Fitting an antibody to an arginine-rich face of SdhE

This site on SdhE, an FAD assembly factor from Gammaproteobacteria, crowds arginines together with a tryptophan, a glutamate and several aliphatic side chains. An antibody Fv must therefore accommodate charged and nonpolar groups side by side. Every structure here is computed, and every effect reflects a judgement of the modelled interface rather than a measurement.

Target: MDPAADLRRLRWRCRRGMRELDQLFERWLAREYPTAGDAERGVFLRLLDCEDDRLWRWFMGYEACPDAELAALIARIRALPA

Starting design: VH: QVQLQESGPGLVKPSETLSLTCTVSGGSISERFLEWGWIRQPPGKGLEWIGSIWSEVYTFYNPSLKSRVTISVDTSKNQFSLKMNSMTAADTAVYYCAREILKALGPGSRPKVNPFDYWGQGTLVTVSS VL: QSALTQPPSVSGAPGQRVAISCTGSSADSDDGALVHWYQQLPRTAPKLLIYGGNIRASGVPDRFSGSQSGTSASLVITGLQPEDEADYFCQSLDLSLGEDVFGTGTKVTVL

Predicted starting complex, target first:
């Protein structure tokens, strides 16, 4: 599969229709994904497979994510400057 | 109001490189959820997507043109550019720049669209000796 | 690069209804197959007319409407007016290839 096509599909998956969440995902995909290792990219793909209601609660801080890898990535995404 | 304007030479010699610039006004080229694209239209023919750029880093190209096309962004000038190598008479066309916006049509991850919502006026490029 | 298929031309008298088909959008009917429509008046740039299959862009009269089912989309102009004489292009993103794809174009003639 063409890497450019994969990235366009990934960007598409990042757009959830929830303003704050969408901005966080786009920021990380633009700034961090290019230099992220395969393991962290894999965790990001797993994060995008989660339901939007859960993602919202985790990113807004209403609920702690029980998966350690996802929780670590959520913290890194939240820490990116706007 | 976002506006796009193409600039560059209207005449290019065969085998030379076309260089076009699109200047964006009324908005920031760095705004989120945007891609910046080049589309061309040979006289009397249809529209052909050349390529798009997102976030200075990611480019997406029409495979039939990919080997000779480079799209880039200059955020300090609020511009993006097209370079196309090895021009031939078949490349004679009106070249448009356009903004492509990724929109969600509602909450949830499913109904999304990516239309070209703003276009430049176009610039004719003729490839001739 | 594949193009979406449109009839080359359609015509109608003022006040009539014309329809333009657009077929061959990505067969994967989940996300990404939604079709957008552009109007290109003579010697001008294309302008976004309909997006997401059926949503009118700002300032577009309600005599323009769109619909989409499966891999086929339609643009309908009711109450056809002389200023509607233009070329119309459909477009979608082929998400499996990561490519923007335009239709072959339809010339609307007002008789």
């Amino acid at each position: 599969m063409d890497p450019a096509a994969d990235l366009r599909r990934l960007r598409w998956r990042c757009r959830r229709g929830m303003r704050e969440l969408d901005q966080l995902f786009e920021r990380w995909l633009a700034r961090e994904y290019p230099t992220a290792g395969d393991a962290e990219r894999g965790v990001f793909l797993r994060l995008l497979d989660c339901e939007d209601d859960r993602l919202w609660r985790w990113f807004m801080g209403y609920e702690a994510c029980p998966d350690a890898e996802l929780a670590a990535l959520i913290a890194r995404i939240r820490a990116l400057p706007a | 109001q976002v506006q796009l304007q193409e600039s560059g030479p209207g005449l290019v010699k065969p085998s030379e490189t076309l260089s076009l610039t699109c200047t964006v006004s009324g908005g920031s080229i760095s705004e989120r959820f945007l891609e910046w694209g080049w589309i061309r239209q040979p006289p009397g023919k249809g529209l052909e997507w050349i390529g798009s750029i997102w976030s200075e880093v990611y480019t997406f190209y029409n495979p039939s043109l990919k080997s000779r096309v480079t799209i880039s962004v200059d955020t300090s000038k609020n511009q993006f550019s097209l370079k196309m190598n090895s021009m031939t008479a078949a490349d004679t066309a009106v070249y448009y720049c356009a903004r492509e916006i990724l929109k969600a049509l509602g909450p949830g991850s499913r109904p999304k669209v990516n239309p070209f919502d703003y276009w430049g006026q176009g610039t004719l490029v003729t490839v001739s000796s | 690069q594949s193009a979406l298929t449109q009839p080359p031309s359609v015509s109608g008298a003022p006040g009539q209804r014309v329809a333009i088909s657009c077929t061959g959008s990505s067969a994967d009917s989940d996300d990404g197959a939604l079709v957008h429509w552009y109007q290109q008046l003579p010697r001008t740039a294309p302008k976004l007319l309909i997006y997401g299959g059926n949503i009118r862009a700002s300032g577009v009269p309600d005599r323009f409407s769109g619909s989409q089912s499966g891999t086929s989309a339609s643009l309908v102009i009711t109450g056809l007016q002389p200023e509607d004489e233009a070329d119309y292009f459909c477009q979608s993103l082929d998400l499996s290839l990561g490519e923007d794809v335009f239709g072959t174009g339809t010339k609307v003639t007002v008789l």

Numbering runs sequentially along each chain. Antibody residues are marked VH or VL, and unmarked residues belong to SdhE. Each candidate is built on and compared with the incumbent, the best design so far.

Q: VH Arg32 rests against Gln23 near the similarly charged Arg27, while VH Arg110 has no lasting contact. Are VH p.Arg32Leu and p.Arg110Lys a good or bad idea for binding?

A: A good idea: predicted affinity rises, and both carry forward. VH Leu32 lies against Gln23, Glu26 and Arg27. Trading repulsion for nonpolar contact is the likely benefit, though neither substitution is tested alone.

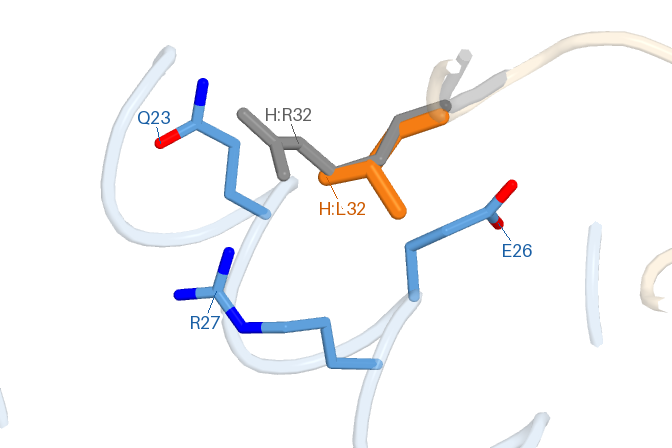
VH p.Arg32Leu, with the old side chain gray, the new one orange, and target Gln23, Glu26 and Arg27 blue. Only one of the repeated predictions is pictured each time, with dashes for its possible hydrogen bonds; the text counts only contacts that most of the models share.

Q: VH Glu35 forms salt bridges with Arg8 and Arg11, VH Phe60 covers Ala4, Leu7 and Arg8, and the VL Gly98 backbone hydrogen-bonds to Arg8. Do VH p.Glu35Tyr, VH p.Phe60Trp and VL p.Gly98Asp improve recognition?

A: No, predicted recognition worsens sharply. All three new residues touch Arg8, but none forms a salt bridge. Losing the glutamate's charge pairing probably contributes.

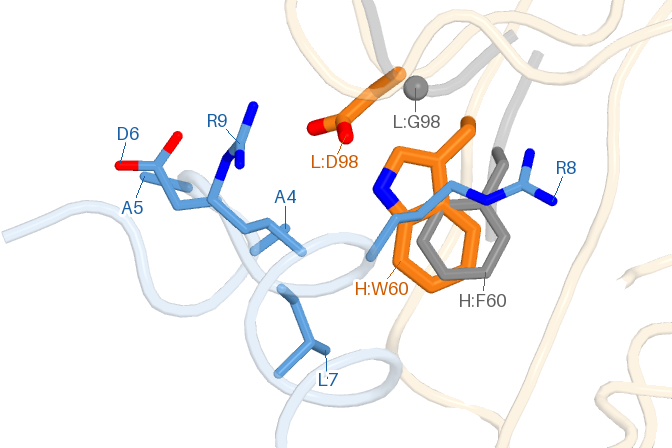
VH p.Phe60Trp and VL p.Gly98Asp beside target Ala4, Leu7 and Arg8.

Q: VH Phe33 meets Arg15, Asp22, Gln23 and Glu26, and VH Glu35 pairs with Arg8 and Arg11. Is the VH p.Phe33Asn, p.Glu35Trp candidate a stronger binder than the incumbent?

A: No, it is predicted to be far weaker. VH Asn33 only grazes the target, and VH Trp35 leans on Arg11 without balancing its charge. Aromatic bulk again seems a poor replacement for this carboxylate.

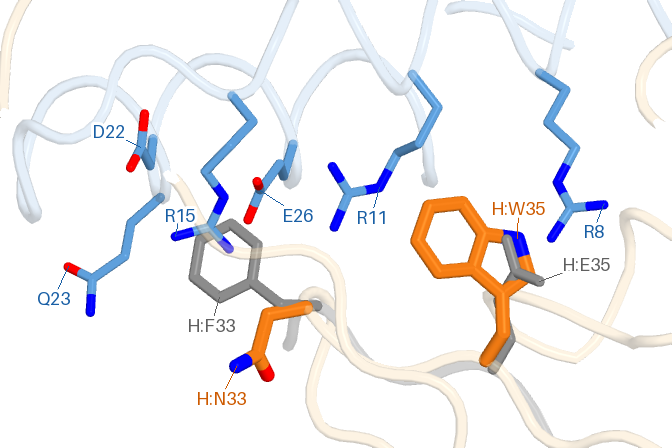
VH p.Phe33Asn and p.Glu35Trp with target Arg8, Arg11, Arg15 and Glu26.

Q: VH Glu35 and VH Glu100 both pair with Arg8, while VH Tyr58 touches Leu7 and Pro34 and bonds to the Leu29 backbone. Briefly: VH p.Glu35Val, p.Tyr58Ile and p.Glu100Gly, and binding?

A: They greatly impair predicted binding. No reliable arrangement of the complex emerges, so the new contacts are unknown. Removing two acidic partners of Arg8 is a plausible cause.

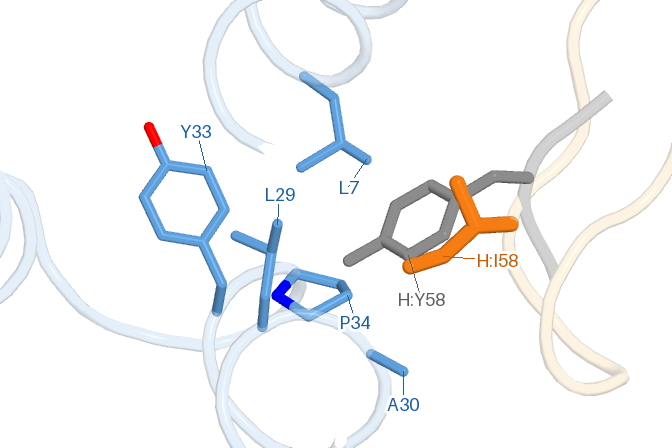
VH p.Tyr58Ile with target Leu7, Leu29 and Pro34.

Q: VH Leu32 touches Gln23, Glu26 and Arg27; VH Phe60 covers Ala4, Leu7 and Arg8; VH Leu102 meets Arg11, Trp12 and Arg15; VH Pro107 skims Arg16 and Gly17. Could you tell me whether VH p.Leu32His, p.Phe60His, p.Leu102Tyr and p.Pro107Glu tend to improve or spoil binding?

A: They are predicted to spoil it badly. VH His32 and VH Tyr102 gain hydrogen bonds to Glu26 and Arg8 but release Arg27 and Arg11, respectively. VH His60 loses Leu7, and VH Glu107 finds no partner. The new bonds apparently cannot repay the lost packing.

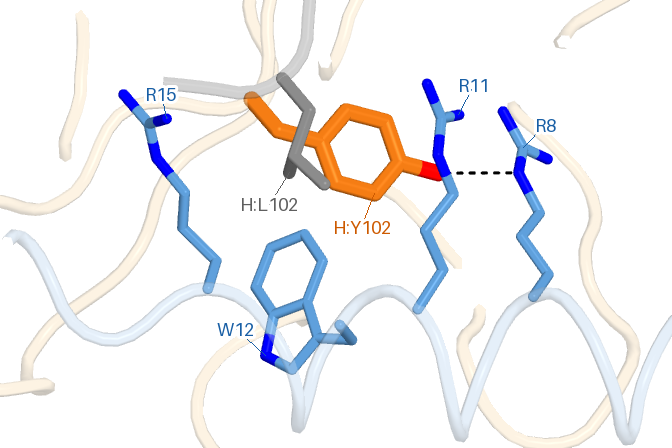
VH p.Leu102Tyr among target Arg8, Arg11, Trp12 and Arg15.

Q: VH Leu34 brushes Arg11 and Glu26, VH Ala104 touches Arg15, and VL Gly98 bonds to Arg8. Is the candidate with VH p.Leu34Tyr, VH p.Ala104Gln and VL p.Gly98Asp worse at binding than the incumbent?

A: Yes, much worse in the prediction. VH Gln104 bonds to the Gly17 backbone and VL Asp98 to those of Leu7 and Arg8, yet VH Phe33 and VH Trp54 lose their hydrogen bonds to Glu26. Local gains may come at the expense of the wider fit.

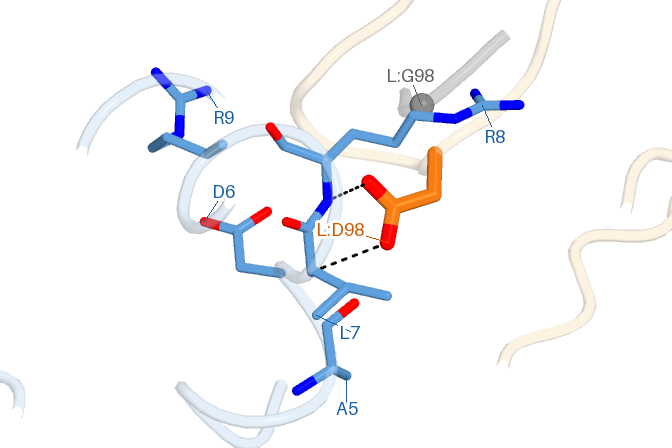
VL p.Gly98Asp beside target Leu7 and Arg8.

Q: VH Phe60 covers Ala4, Leu7 and Arg8, VL Leu93 meets Arg8 and Trp12, and VL Glu99 grazes Arg8. So, VH p.Phe60Tyr, VL p.Leu93Val and VL p.Glu99Asp: good idea or bad?

A: Neither, really. Predicted binding holds steady, and the incumbent stays. VH Tyr60 loses Leu7 and VL Val93 loses Arg8, but keeping a ring on Arg8 and a nonpolar group on Trp12 may suffice.

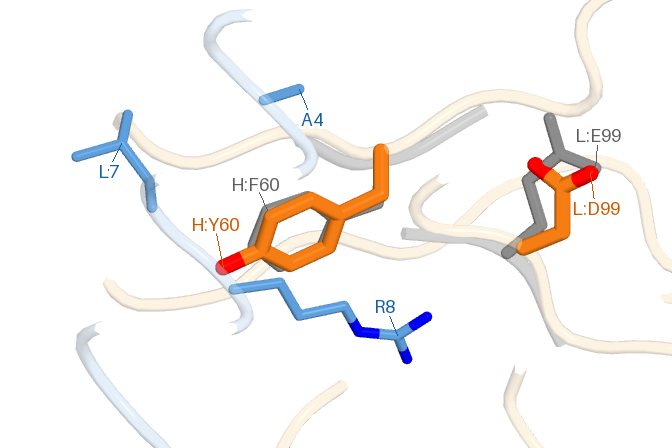
VH p.Phe60Tyr and VL p.Glu99Asp with target Ala4, Leu7 and Arg8.

Q: VH Leu32 lies along Gln23, Glu26 and Arg27, VH Leu34 brushes Arg11 and Glu26, and VL Gly98 bonds to Arg8. Do VH p.Leu32Ser, VH p.Leu34Val and VL p.Gly98Ala confer better recognition?

A: No, modelled recognition worsens. VL Ala98 adds contact with Ala5 and Arg8, while VH Ser32 exchanges the leucine's packing for a hydrogen bond to Glu26. That exchange may be costly, as may a lost backbone bond between VH Gly108 and Arg16.

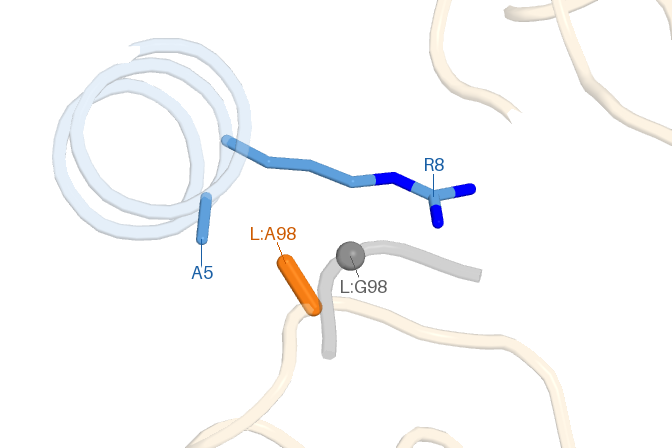
VL p.Gly98Ala beside target Ala5 and Arg8.

Q: VH Trp54 spans Leu7, Arg11, Glu26, Leu29 and Ala30, and VH Leu32 also meets Glu26. VH Lys103 skims Arg15, and VH Val57 has no stable contact. Do VH p.Leu32Asp, p.Trp54Asp, p.Val57Gly and p.Lys103Arg make a stronger binder?

A: No, a far weaker one is predicted. VH Asp54 gains a salt bridge to Arg11 but surrenders most of the indole's footprint, and VH Asp32 sits near the negative Glu26. Acidic groups seem useful only in particular places.

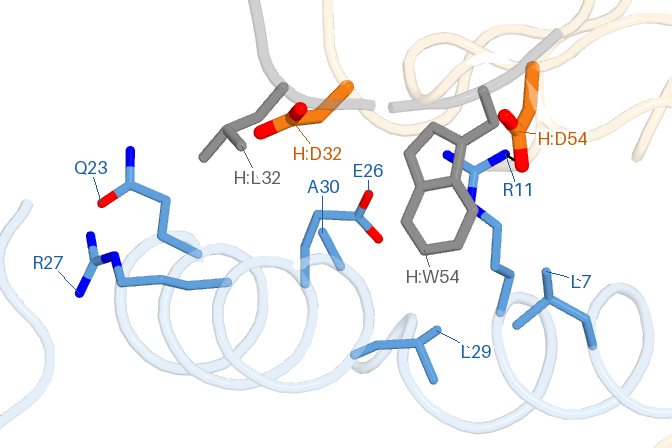
VH p.Trp54Asp and p.Leu32Asp with target Leu7, Arg11, Glu26 and Arg27.

Q: VH Leu32 and VH Trp54 share Glu26, VH Tyr58 reaches Leu7, Leu29 and Pro34, and VL Gly98 bonds to Arg8. In short, what do VH p.Leu32Glu, p.Trp54Phe and p.Tyr58Asn, with VL p.Gly98Ala, do to binding?

A: They are expected to impair it. VH Glu32 bonds to Gln23 and VL Ala98 reaches Ala5, but VH Phe54 misses Leu7 and Leu29, and VH Asn58 keeps only Leu7. Thinner coverage of this nonpolar patch is a likely cost.

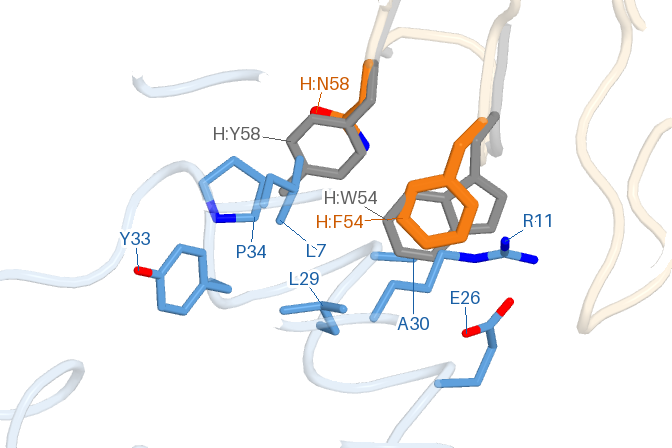
VH p.Trp54Phe and p.Tyr58Asn with target Leu7, Leu29, Ala30 and Pro34.

Q: VH Ala104 touches Arg15, VH Val113 grazes Trp12, and VL Leu95 rests on Arg9 and Trp12. Would you say VH p.Ala104Thr, VH p.Val113Phe and VL p.Leu95Lys improve or spoil binding?

A: They severely spoil computed binding. VH Thr104 meets Gly17 instead of Arg15, and VH Phe113 holds no contact. VL Lys95 keeps Trp12 but swaps packing on Arg9 for a backbone bond. Its positive charge may be unwelcome among the arginines.

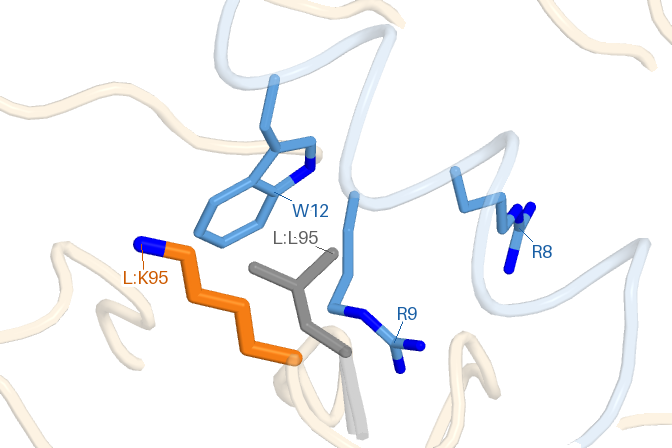
VL p.Leu95Lys beside target Arg8, Arg9 and Trp12.

Q: VH Lys103 and VL Glu99 make only glancing contact with Arg15 and Arg8, respectively. Does the VH p.Lys103Arg, VL p.Glu99Ser candidate bind worse than the incumbent?

A: Yes, it is predicted to. VH Arg103 loses touch, VL Ser99 still skims Arg8, and VL Asp31 drops a hydrogen bond to Trp12. These contacts explain little, though removing negative charge near Arg8 could matter.

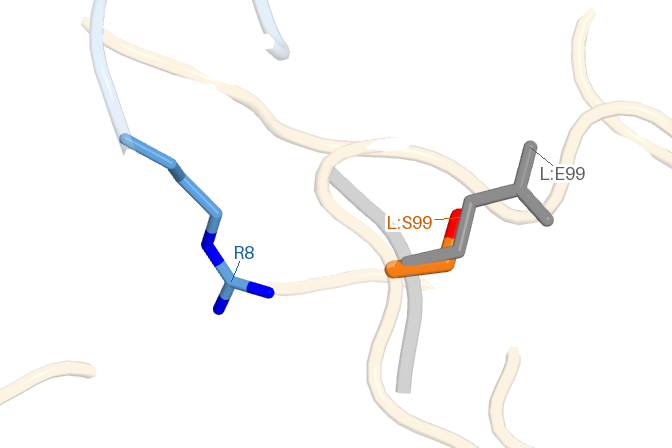
VL p.Glu99Ser near target Arg8.

Q: VH Phe60 covers Ala4, Leu7 and Arg8, and VH Gly106 brushes Arg16 and Gly17. How about VH p.Phe60Asn and p.Gly106Asp: good idea or bad?

A: Bad; predicted binding drops. VH Asn60 bonds to the Ala4 backbone but leaves Leu7, VH Asp106 has no partner, and VH Trp54 loses Glu26 and Ala30. The ring at VH 60 may help seat the surrounding loop.

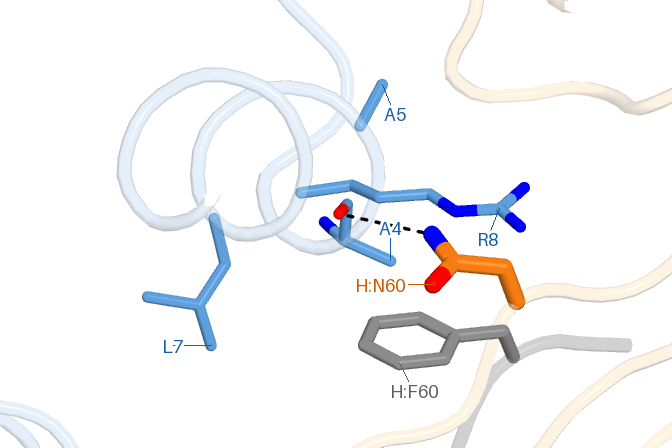
VH p.Phe60Asn with target Ala4, Leu7 and Arg8.

Q: VL Leu93 meets Arg8 and Trp12, VL Leu97 grazes Asp2 and Ala5, and VL Gly98 bonds to Arg8. Do VL p.Leu93Phe, p.Leu97Ser and p.Gly98Ala improve recognition?

A: Yes, predicted recognition improves, and all three carry forward. VL Phe93 keeps both partners, VL Ser97 stays peripheral, and VL Ala98 adds packing on Ala5 and Arg8 while retaining the backbone bond. VH Trp49 now reaches Arg8 too, so closer enclosure of that arginine may explain the gain. VL Ala98 also appears in losing candidates and cannot take sole credit.

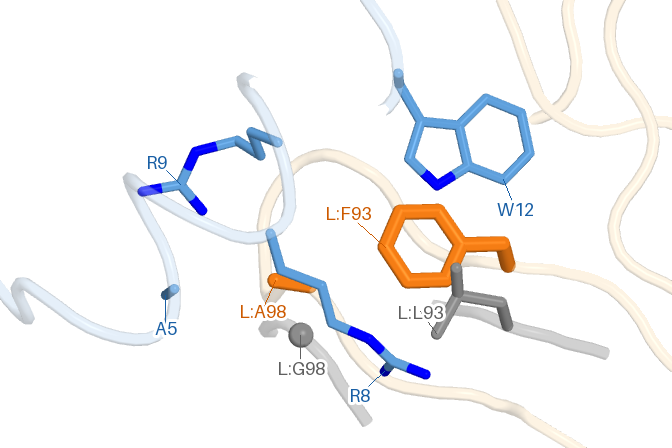
VL p.Gly98Ala and p.Leu93Phe with target Ala5, Arg8 and Trp12.

Q: VH Phe33 now bonds to Arg11 through its backbone and touches Arg15, Asp22, Gln23 and Glu26, while VL Ala33 rests on Trp12. Is the VH p.Phe33Ser, VL p.Ala33Thr candidate stronger than the incumbent?

A: No, it is predicted to be about equivalent and is not kept. VH Ser33 retains only the backbone bond, and VL Thr33 has no lasting contact. The phenyl ring appears dispensable despite its broad reach.

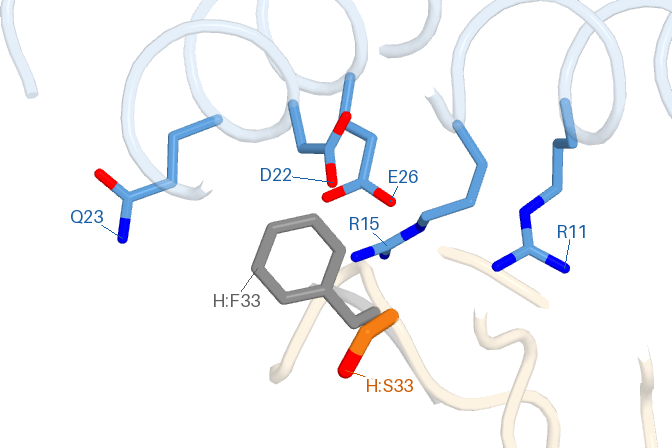
VH p.Phe33Ser with target Arg11, Arg15, Asp22, Gln23 and Glu26.

Q: VH Phe33 and VL Ala33 start with those same contacts, VH Asn114 lies against Trp12, and VH Pro115 has no regular partner. Briefly: VH p.Phe33Ser, p.Asn114Gln and p.Pro115Ala, plus VL p.Ala33Thr, and binding?

A: They improve predicted binding, and all four are kept. VH Ser33 holds its backbone bond, VL Thr33 contacts Trp12, VH Gln114 brushes Arg8, Arg11 and Trp12, and VH Ala115 stays clear. Comparison with the previous candidate points to the pair at VH 114 and 115. Contacts do not readily explain the gain, though replacing proline may let the loop settle differently.

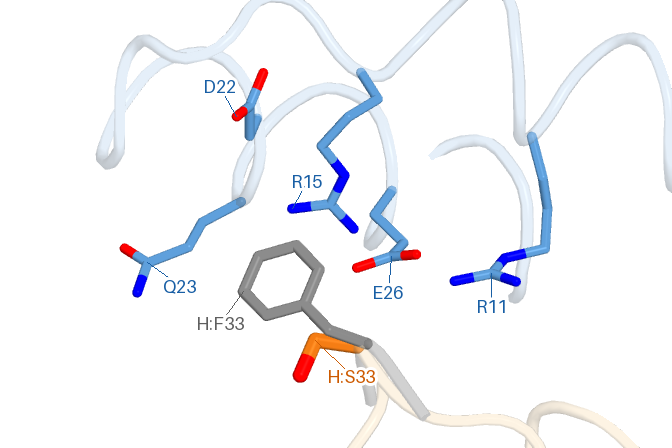
VH p.Phe33Ser beside target Arg11, Arg15 and Glu26.

This candidate is the best overall, with a confidently modelled interface and predicted binding far better than the start.

Final design: VH: QVQLQESGPGLVKPSETLSLTCTVSGGSISELSLEWGWIRQPPGKGLEWIGSIWSEVYTFYNPSLKSRVTISVDTSKNQFSLKMNSMTAADTAVYYCAREILKALGPGSKPKVQAFDYWGQGTLVTVSS VL: QSALTQPPSVSGAPGQRVAISCTGSSADSDDGTLVHWYQQLPRTAPKLLIYGGNIRASGVPDRFSGSQSGTSASLVITGLQPEDEADYFCQSFDLSSAEDVFGTGTKVTVL

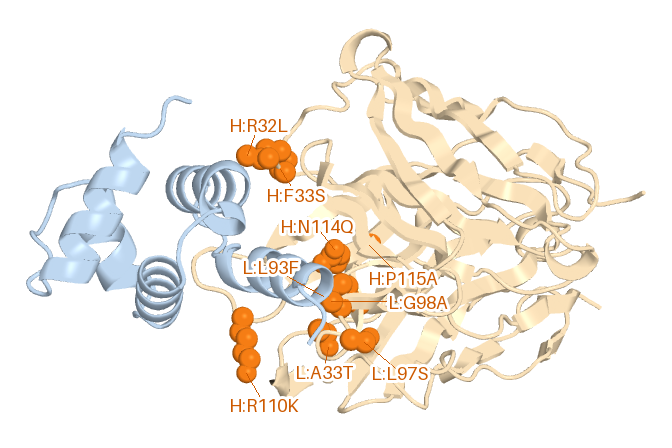
The whole final complex, with the target pale blue, the binder pale orange, and side chains that differ from the start as orange spheres.

The predictions favor carboxylates placed against the central arginines: VH Glu35 for Arg8 and Arg11, with VH Glu100 and VL Asp100 also pairing with Arg8. Around them they favor aromatics at VH 54, 58 and 60, covering the surface from Ala4 and Leu7 to Ala30 and Pro34, and leucine at VH 32 beside Glu26 and Arg27. Nonpolar VH Leu102, VL Phe93 and VL Leu95 suit Trp12, and the small VL Ala98 fits against Ala5 and Arg8. Serine can suffice at VH 33.

Because substitutions come in groups, the warnings are inferences. The predictions disfavor removing the central acids, shrinking the aromatics at VH 54, 58 and 60, placing like charges together, and trading broad nonpolar contact at those positions for an isolated polar bond.